The binder covers a mostly helical face of a response regulator receiver domain from Bacteroidia. A hydrophobic patch lies toward one end of this surface, an exposed strand runs through the middle, and charged and polar residues mark the other end.

Target: MNKTFESEVLLIEDNPNDAELTIRAVKKQGMGIKIHHVKDGEEAMNFLFDENRKVHRQQIAKIKVIFLDLKLPKIMGLEILRELKDNPHTSHIPVIILSSSREDSDINTAYHYGVNGYIVKPVIYEDYTDAIQNAARFWLFINETIRI

Starting design, a two-helix minibinder: MKYTPEELEEFLEVFMSFMNYQLEQANELYEESNNGEDYAFIFETLEEQFIEFFEKFLKRIEQQ

Modelled complex:
Amino acid sequence: MNKTFESEVLLIEDNPNDAELTIRAVKKQGMGIKIHHVKDGEEAMNFLFDENRKVHRQQIAKIKVIFLDLKLPKIMGLEILRELKDNPHTSHIPVIILSSSREDSDINTAYHYGVNGYIVKPVIYEDYTDAIQNAARFWLFINETIRI
Amino acid sequence: MKYTPEELEEFLEVFMSFMNYQLEQANELYEESNNGEDYAFIFETLEEQFIEFFEKFLKRIEQQ
């Protein structure tokens, strides 16, 4: 049985240390949270879309938030964000960007495409993990509860 | 489903913590930039998220 059909969080991050930090922050909201981690843009697109660019609806059915690194091998994060927000079957899924980029053009493009939040990666410290924890708490549980 | 006052307070606290982080970060980026116009979309997006949350939150309270 492929556990990716149960995923509640999609993490798109090529750096293993950053991925581990993000996963730990998310898991503090609940050890049972199902996280699917992909390491590059091609894996991300193959998880989200089939070869005909149709959404893998079963795989994403339970995803409540996507954490997305902008700097990825193969397919860049801004392109993934655009594809998600331009598709009516995925545009409702919240996307939170985790990026070391403070470039004005990256941030403005992300918000122009409809990103739900942008968290700049500092040197690893407590405030960064708190930001991830709050984003996870809101989008995984509270947003779903009030959305009805 | 009904929520206790404590649960409703948590909903507000978590949302505001998320939004405050975004606002503080946006303000820091604005202060570092020589072109404030580029950040209008960020603040407009955050405003829309704020309005959307409170509309849903108030509707939820009215239904209890």

All structures and outcomes here are computed, and none has been tested experimentally. Residues numbered up to 64 are the binder's, and higher numbers are the target's. Each mutant is made from and compared with the parent, the best design so far.

## Mutant 1

The changes are Glu10Asp, Phe15Leu, Tyr21Ser and Leu29Val. In the starting design, Glu10 forms a salt bridge with Arg137, Phe15 touches Phe138, Tyr21 lies against Ile119 and Ala131, and Leu29 meets Arg102 and Ile107. Predicted affinity decreases sharply, and no reliable binding mode emerges. All four side chains shrink, which probably leaves gaps.

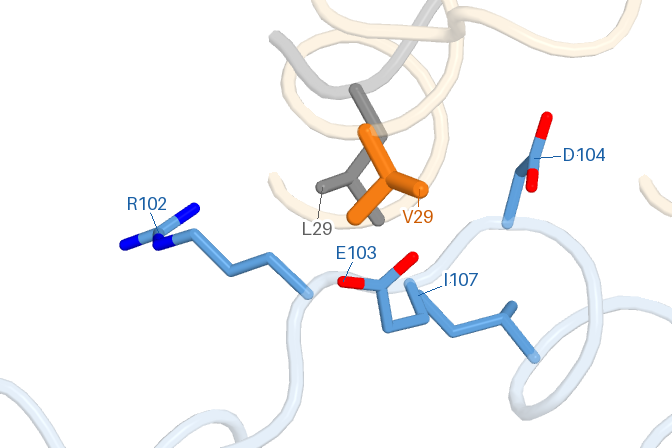
Leu29Val near Arg102, Asp104 and Ile107, with the old side chain gray, the new one orange and target residues blue. Each close-up shows one of several predicted models, with close polar atoms joined by dashes; the text goes by what most predictions agree on, which may be fewer bonds.

## Mutant 2

Tyr21Ser returns with Ile42Val, at a position resting on Ile107 and Tyr111. The pair is predicted to be very harmful, leaving the binder's placement uncertain. Suspicion falls on the recurring serine, which is too small to replace the ring over Ile119 and Ala131.

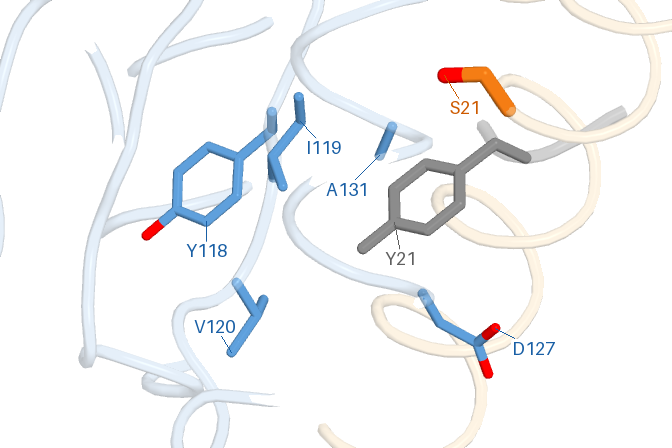
Tyr21Ser near Ile119 and Ala131, overlaid on the parent's pose.

## Mutant 3

Tyr21Gly removes that ring, and Thr45Leu replaces a neighbor of Tyr111. This is computed to be strongly unfavorable, again without a dependable pose. All three mutants lacking Tyr21 fare badly, suggesting that its packing matters. Glycine may also destabilize the helix.

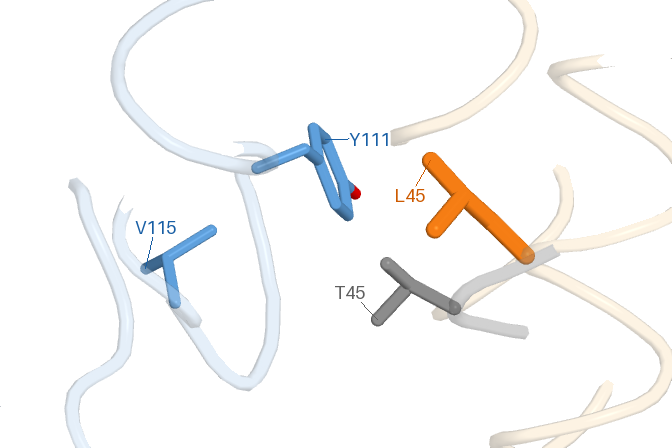
Thr45Leu near Tyr111 and Val115, overlaid on the parent's pose.

## Mutant 4

Ile42Val trims the side chain against Ile107 and Tyr111, while Lys56Arg alters a contact with Ile146. Predicted affinity increases, and this mutant becomes the parent. Val42 meets Asn108 and Tyr111, and Leu46 now reaches Tyr111 too. Arg56 keeps Ile146 and adds a hydrogen bond to Asn143. Either closer seating of the helix or arginine's longer reach could be responsible.

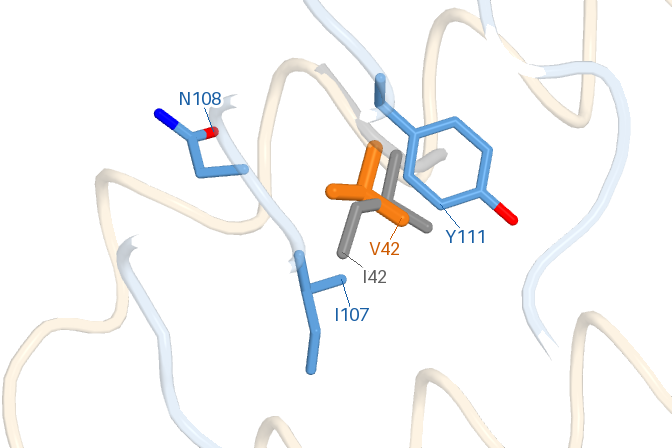
Ile42Val beside Ile107, Asn108 and Tyr111.

## Mutant 5

Gly36Lys comes with Asp38Phe. Gly36 has no lasting partner, and Asp38 sits near the similarly charged Asp104. The pair is predicted to be helpful and is carried forward. Phe38 lies across Asp104, Ser105 and Asn108, plausibly replacing repulsion with packing. Lys36 stays clear of the target but may steady its own helix.

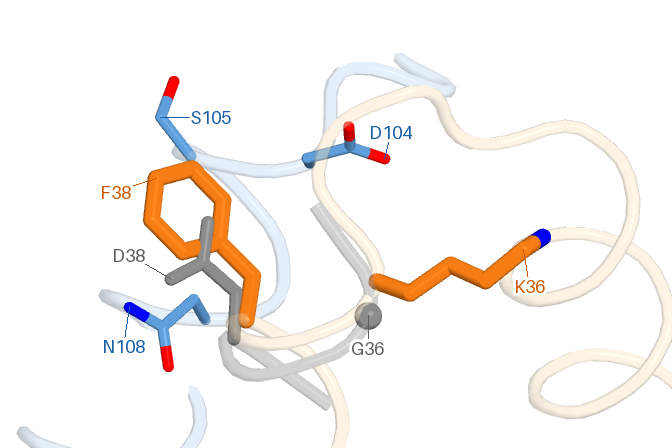
Asp38Phe and Gly36Lys, with Asp104, Ser105 and Asn108.

## Mutant 6

This mutant combines Glu10Gln, Leu46Met, Lys59His and Gln63Thr. Glu10 pairs with Arg137, Leu46 touches Tyr111, Lys59 rests on Ile148, and Gln63 grazes it. The set is predicted to be harmless but brings no gain, so the parent stays. The salt bridge disappears and the other contacts fade, suggesting that they contribute little.

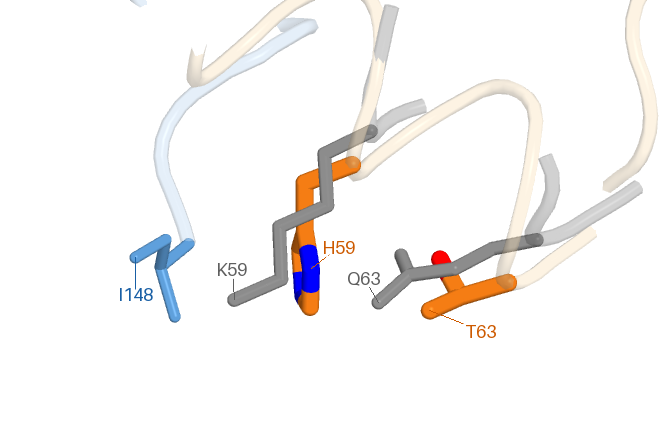
Lys59His and Gln63Thr near Ile148.

## Mutant 7

Phe18Trp, Met19Phe, Thr45Lys and Phe57Tyr enter together. Phe18 sits among Ile96, Ala135 and Trp139, Thr45 touches Tyr111, and the other two lack steady partners. The combination is computed to be favorable and becomes the parent.

Trp18 keeps the old contacts and adds Gly117, Ile119, Asn134 and Phe138. Its backbone hydrogen-bonds to Asn134, as does Ser17, while Glu10 loses its salt bridge. Lys45 still meets Tyr111, Tyr57 brushes Ile146, and Phe19 makes no stable contact. Fuller occupation of the hydrophobic patch by the larger ring is the likeliest explanation, though that change is not tested alone.

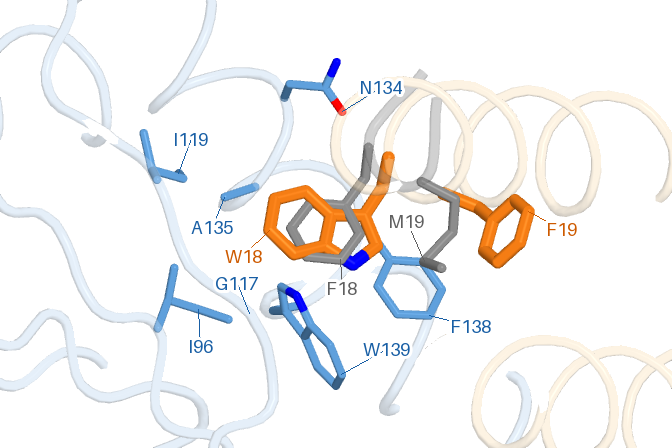
Phe18Trp and Met19Phe, with Ile96, Ile119, Phe138 and Trp139.

## Mutant 8

Trp18Ile replaces the ring in the hydrophobic patch, and Val42Gln alters a residue now touching Ile107 and Tyr111. There is a large decrease in predicted affinity. Ile18 reaches only Ala131 and Ala135, and Gln42 loses Ile107. Both changes give up nonpolar contact, which the restored Glu10 salt bridge apparently cannot offset.

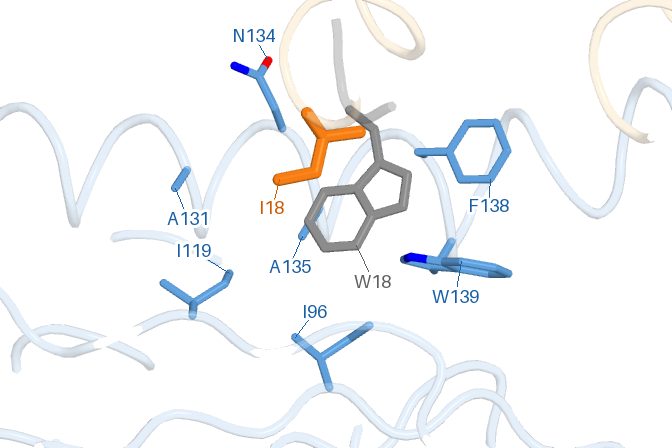
Trp18Ile near Ala131, Ala135, Phe138 and Trp139.

## Mutant 9

Ser17Asp and Gln49Met replace residues that hydrogen-bond to Asn134 and the Asn116 backbone, respectively. Together they are predicted to be severely harmful, and the complex cannot be modelled with confidence. Methionine's side chain cannot reproduce glutamine's bond, and aspartate brings charge to a neutral contact, so either could be responsible.

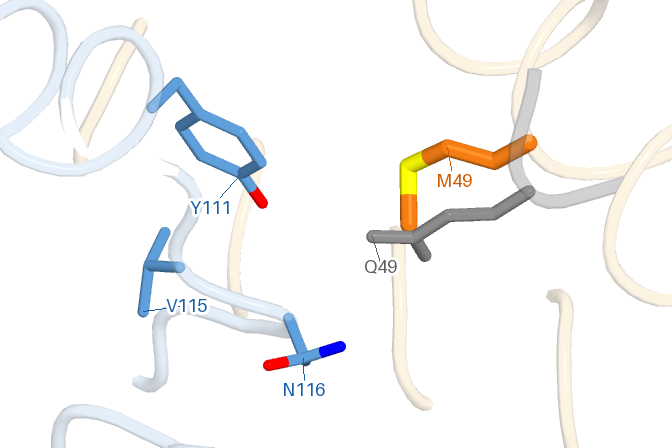
Gln49Met near Val115 and Asn116, overlaid on the parent's pose.

## Mutant 10

Ser17Asp, at the Asn134 contact, is now paired with Leu29Val, where leucine lies along Arg102. Predicted affinity decreases steeply. Asp17 forms a salt bridge with Arg137, and Val29 shifts to Asp104 and Ile107. Meanwhile, Trp18 loses Ile119 and its bond to Asn134, and Ser33 releases Asp104. The new ion pair may come at the cost of a well-seated first helix.

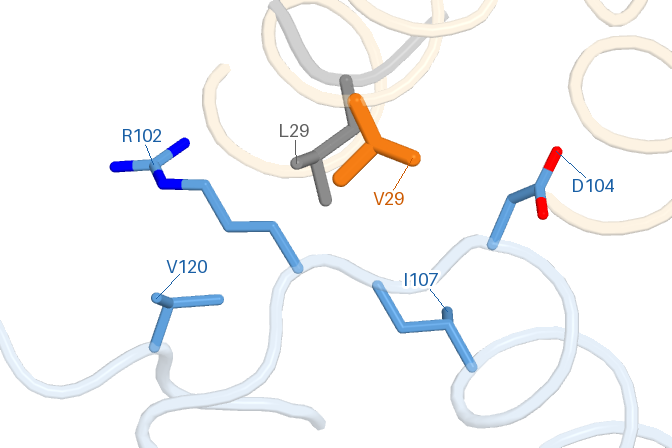
Leu29Val among Arg102, Asp104 and Ile107.

## Mutant 11

The changes are Tyr3Phe, Phe15Ile, Trp18Phe and Val42Gln. The parent's residues touch, in order, Thr145, Phe138, the hydrophobic patch, and Ile107 with Tyr111. The result is computed to be unfavorable. Phe3 keeps Thr145 and Ile15 adds Ile142, but Gln42 loses Ile107 and Phe18 gives up Gly117, Ile119 and Asn134. The setback is milder than in mutant 8, which shares Gln42, hinting that phenylalanine fills the patch better than isoleucine.

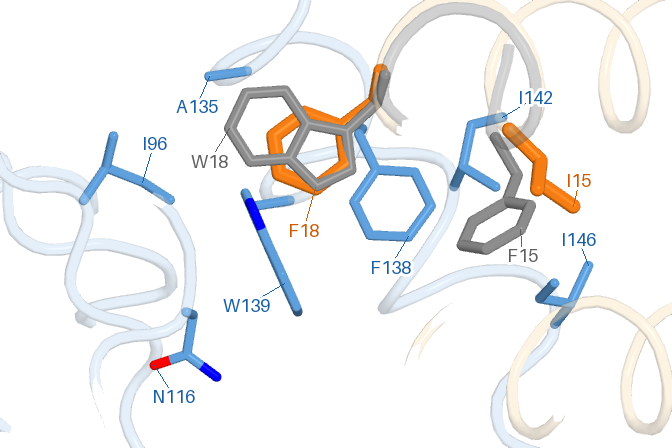
Trp18Phe and Phe15Ile near Ile96, Phe138, Trp139 and Ile142.

## Mutant 12

Phe15Ile and Phe53His replace two rings touching Phe138, the second of which also meets Ile146. Predicted affinity decreases. Ile15 again adds Ile142, His53 trades Ile146 for Trp139, and Gln49 moves its backbone partner from Asn116 to Val115. The more polar histidine may suit these greasy surroundings poorly.

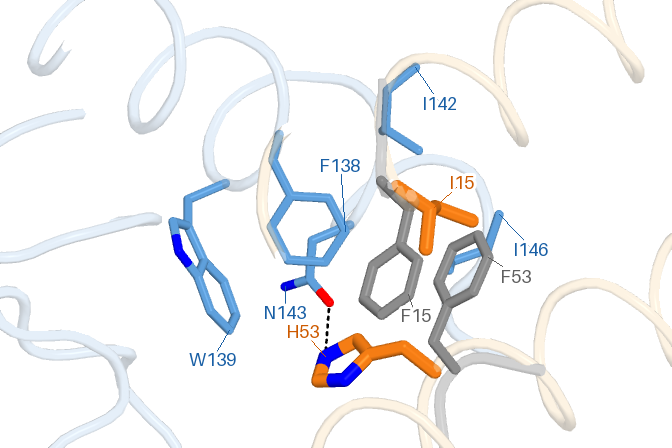
Phe53His and Phe15Ile near Phe138, Trp139 and Ile146.

## Mutant 13

Val14Ser, Glu32Asp, Tyr39Glu and Arg60Phe span the interface. Val14 nestles against Arg137, Phe138 and Ile142, and Glu32 pairs with Arg102. Tyr39 hydrogen-bonds to Asp104, and Arg60 to the Thr145 backbone. The set is predicted to be highly harmful, with no trustworthy pose. Lost packing at position 14 and a new acid near Asp104 are plausible causes, among several.

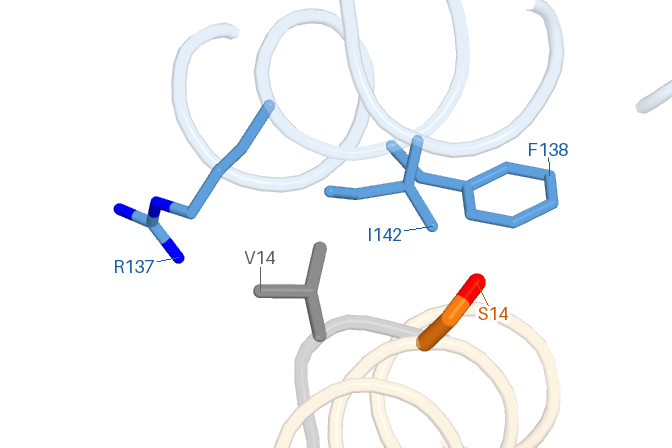
Val14Ser near Arg137, Phe138 and Ile142, overlaid on the parent's pose.

## Mutant 14

Gln22Phe accompanies Phe38Tyr. Gln22 hydrogen-bonds to Tyr111 and the Tyr118 backbone, while Phe38 covers Asp104, Ser105 and Asn108. The computed effect is strongly unfavorable, and the binding mode is unresolved. Tyr38 adds only a hydroxyl, so the likelier cause is Phe22, a bulky ring unable to make either bond.

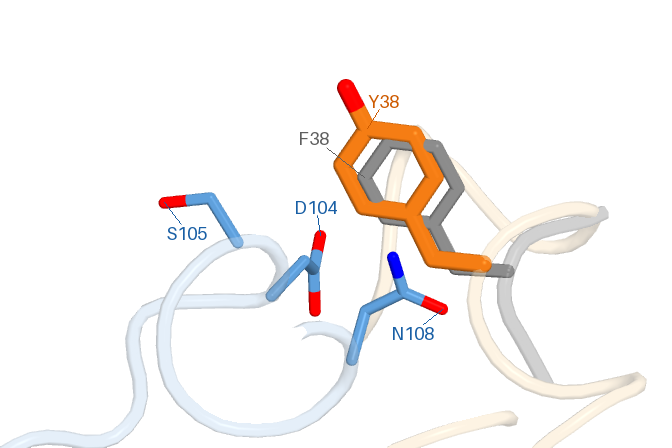
Phe38Tyr beside Asp104, Ser105 and Asn108.

## Mutant 15

Phe11Met replaces a ring against Ile142, Thr145 and Ile146, and Phe15Ile replaces one against Phe138. Predicted affinity is essentially unchanged, and the parent is retained. Met11 loses Ile146, Ile15 adds Ile142, and Phe19 reaches Phe138. These positions seem to accept other hydrophobic residues, which points toward His53 as the problem in mutant 12.

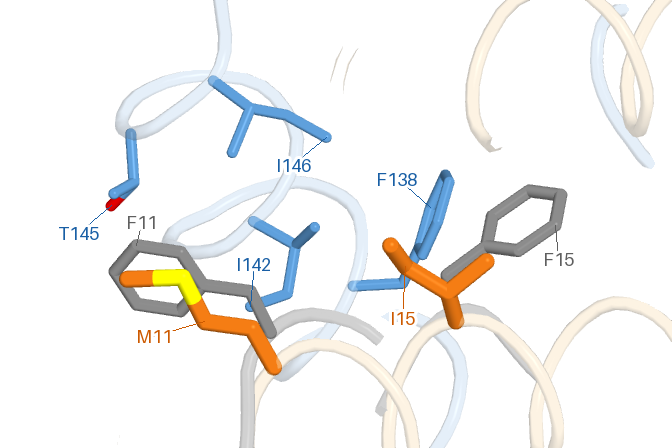
Phe11Met and Phe15Ile near Phe138, Ile142 and Thr145.

## Mutant 16

Tyr3Gln, Ser17His, Asn35His and Lys45Met alter contacts with Thr145, Asn134, Asp104 and Tyr111, respectively. A large decrease in predicted affinity follows, without a credible pose to explain it. Every mutant replacing Ser17 has done badly, so that site may need a small side chain, although other changes are always present.

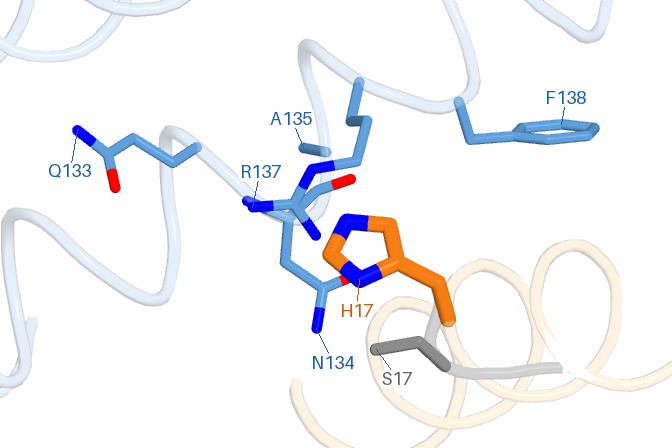
Ser17His near Asn134 and Arg137, overlaid on the parent's pose.

## Mutant 17

Gln22Arg and Lys45Arg replace two neighbors of Tyr111, the first also bonded to the Tyr118 backbone. They are predicted to be very harmful, and the binder finds no well-defined position. Arginine is longer than glutamine and cannot accept hydrogen bonds through its side chain, so it may fit this site poorly.

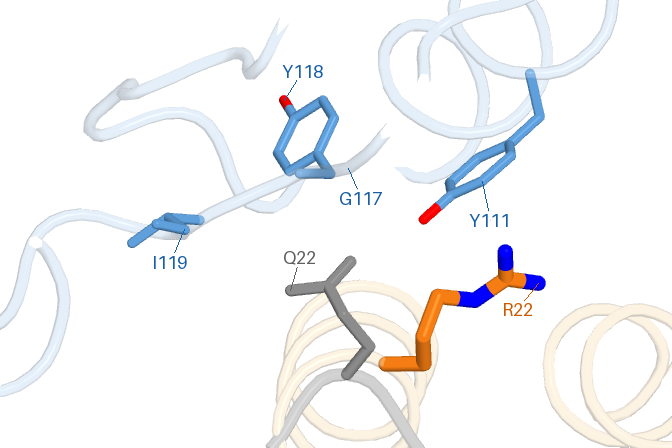
Gln22Arg near Tyr111 and Tyr118, overlaid on the parent's pose.

## Mutant 18

This mutant carries Tyr3Glu, Phe38Asp, Phe41His and Arg60Phe. Tyr3 and Arg60 contact Thr145, Phe38 covers Asp104 and its neighbors, and Phe41 touches Tyr111 and His112. The combination is computed to be markedly unfavorable, with an uncertain pose. It probably strips away aromatic packing and revives the repulsion with Asp104.

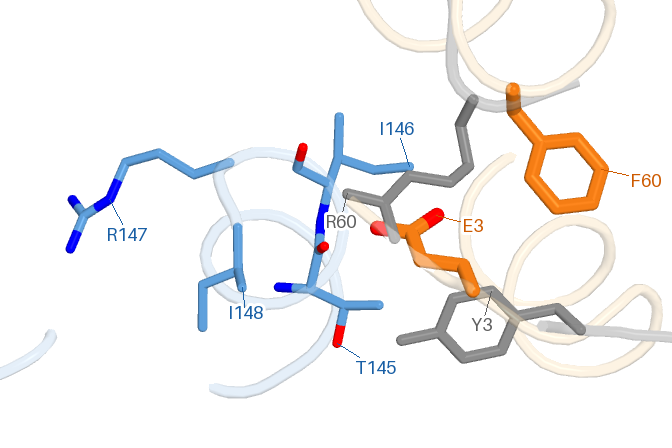
Arg60Phe and Tyr3Glu near Thr145 and Ile148, overlaid on the parent's pose.

## Mutant 19

Gln22Asn shortens the residue bonded to Tyr111 and Tyr118, and Leu29Trp enlarges the one against Arg102. Predicted affinity decreases greatly. Asn22 only skims its partners. Trp29 reaches Ile107, Tyr118 and Val120, but Gln25 loses its bonds to the Tyr118 and Val120 backbone. A short amide and a bulky ring may together unseat the helix from the strand.

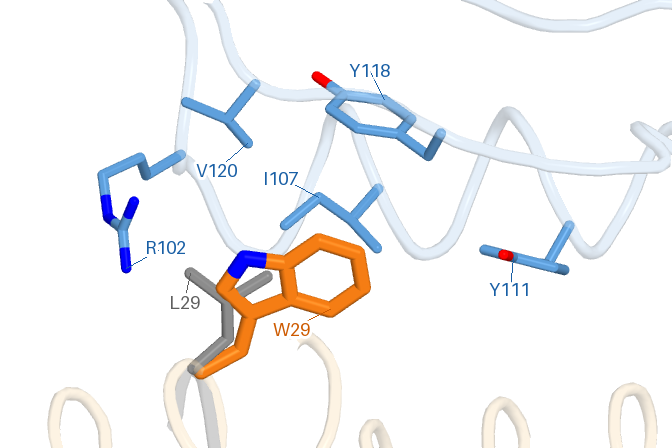
Leu29Trp near Ile107, Tyr118 and Val120.

## What the target wants

The best design is mutant 7, with a confidently modelled interface and a predicted affinity far above that of the starting design. It carries Phe18Trp, Met19Phe, Gly36Lys, Asp38Phe, Ile42Val, Thr45Lys, Lys56Arg and Phe57Tyr.

Final design: MKYTPEELEEFLEVFMSWFNYQLEQANELYEESNNKEFYAFVFEKLEEQFIEFFERYLKRIEQQ

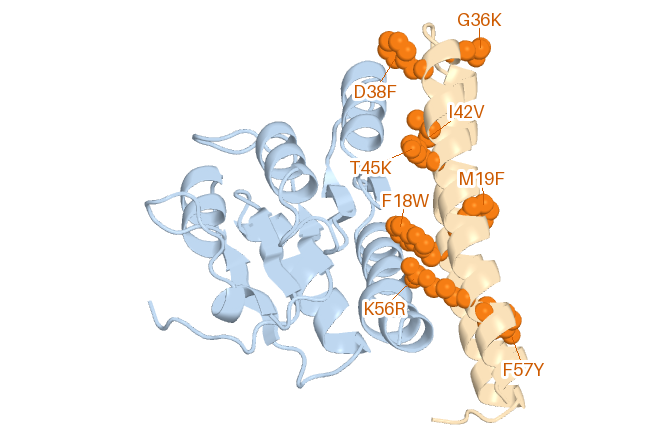
The final complex, with the target pale blue, the binder pale orange and side chains that differ from the start as orange spheres.

Since changes always come in groups, preferences at single positions are inferences. At the hydrophobic patch, the predictions favor a large aromatic at binder position 18, ideally tryptophan, supported by Val14, Tyr21 and Phe53. Positions 11 and 15 appear to tolerate other nonpolar residues, and the Glu10 salt bridge seems dispensable.

In the middle, they favor neutral hydrogen-bonding groups of the right length: Gln22 and Gln25 at the target's strand, Gln49 at Asn116, and a small serine at position 17 beside Asn134. At the polar end, they favor phenylalanine at 38, a compact nonpolar residue at 42 and leucine at 29.

The changes to avoid, by these predictions, are shrinking the rings at 18 and 21, placing acids near the target's Asp104, making positions 42 or 53 polar, and disturbing the glutamines that hold the strand.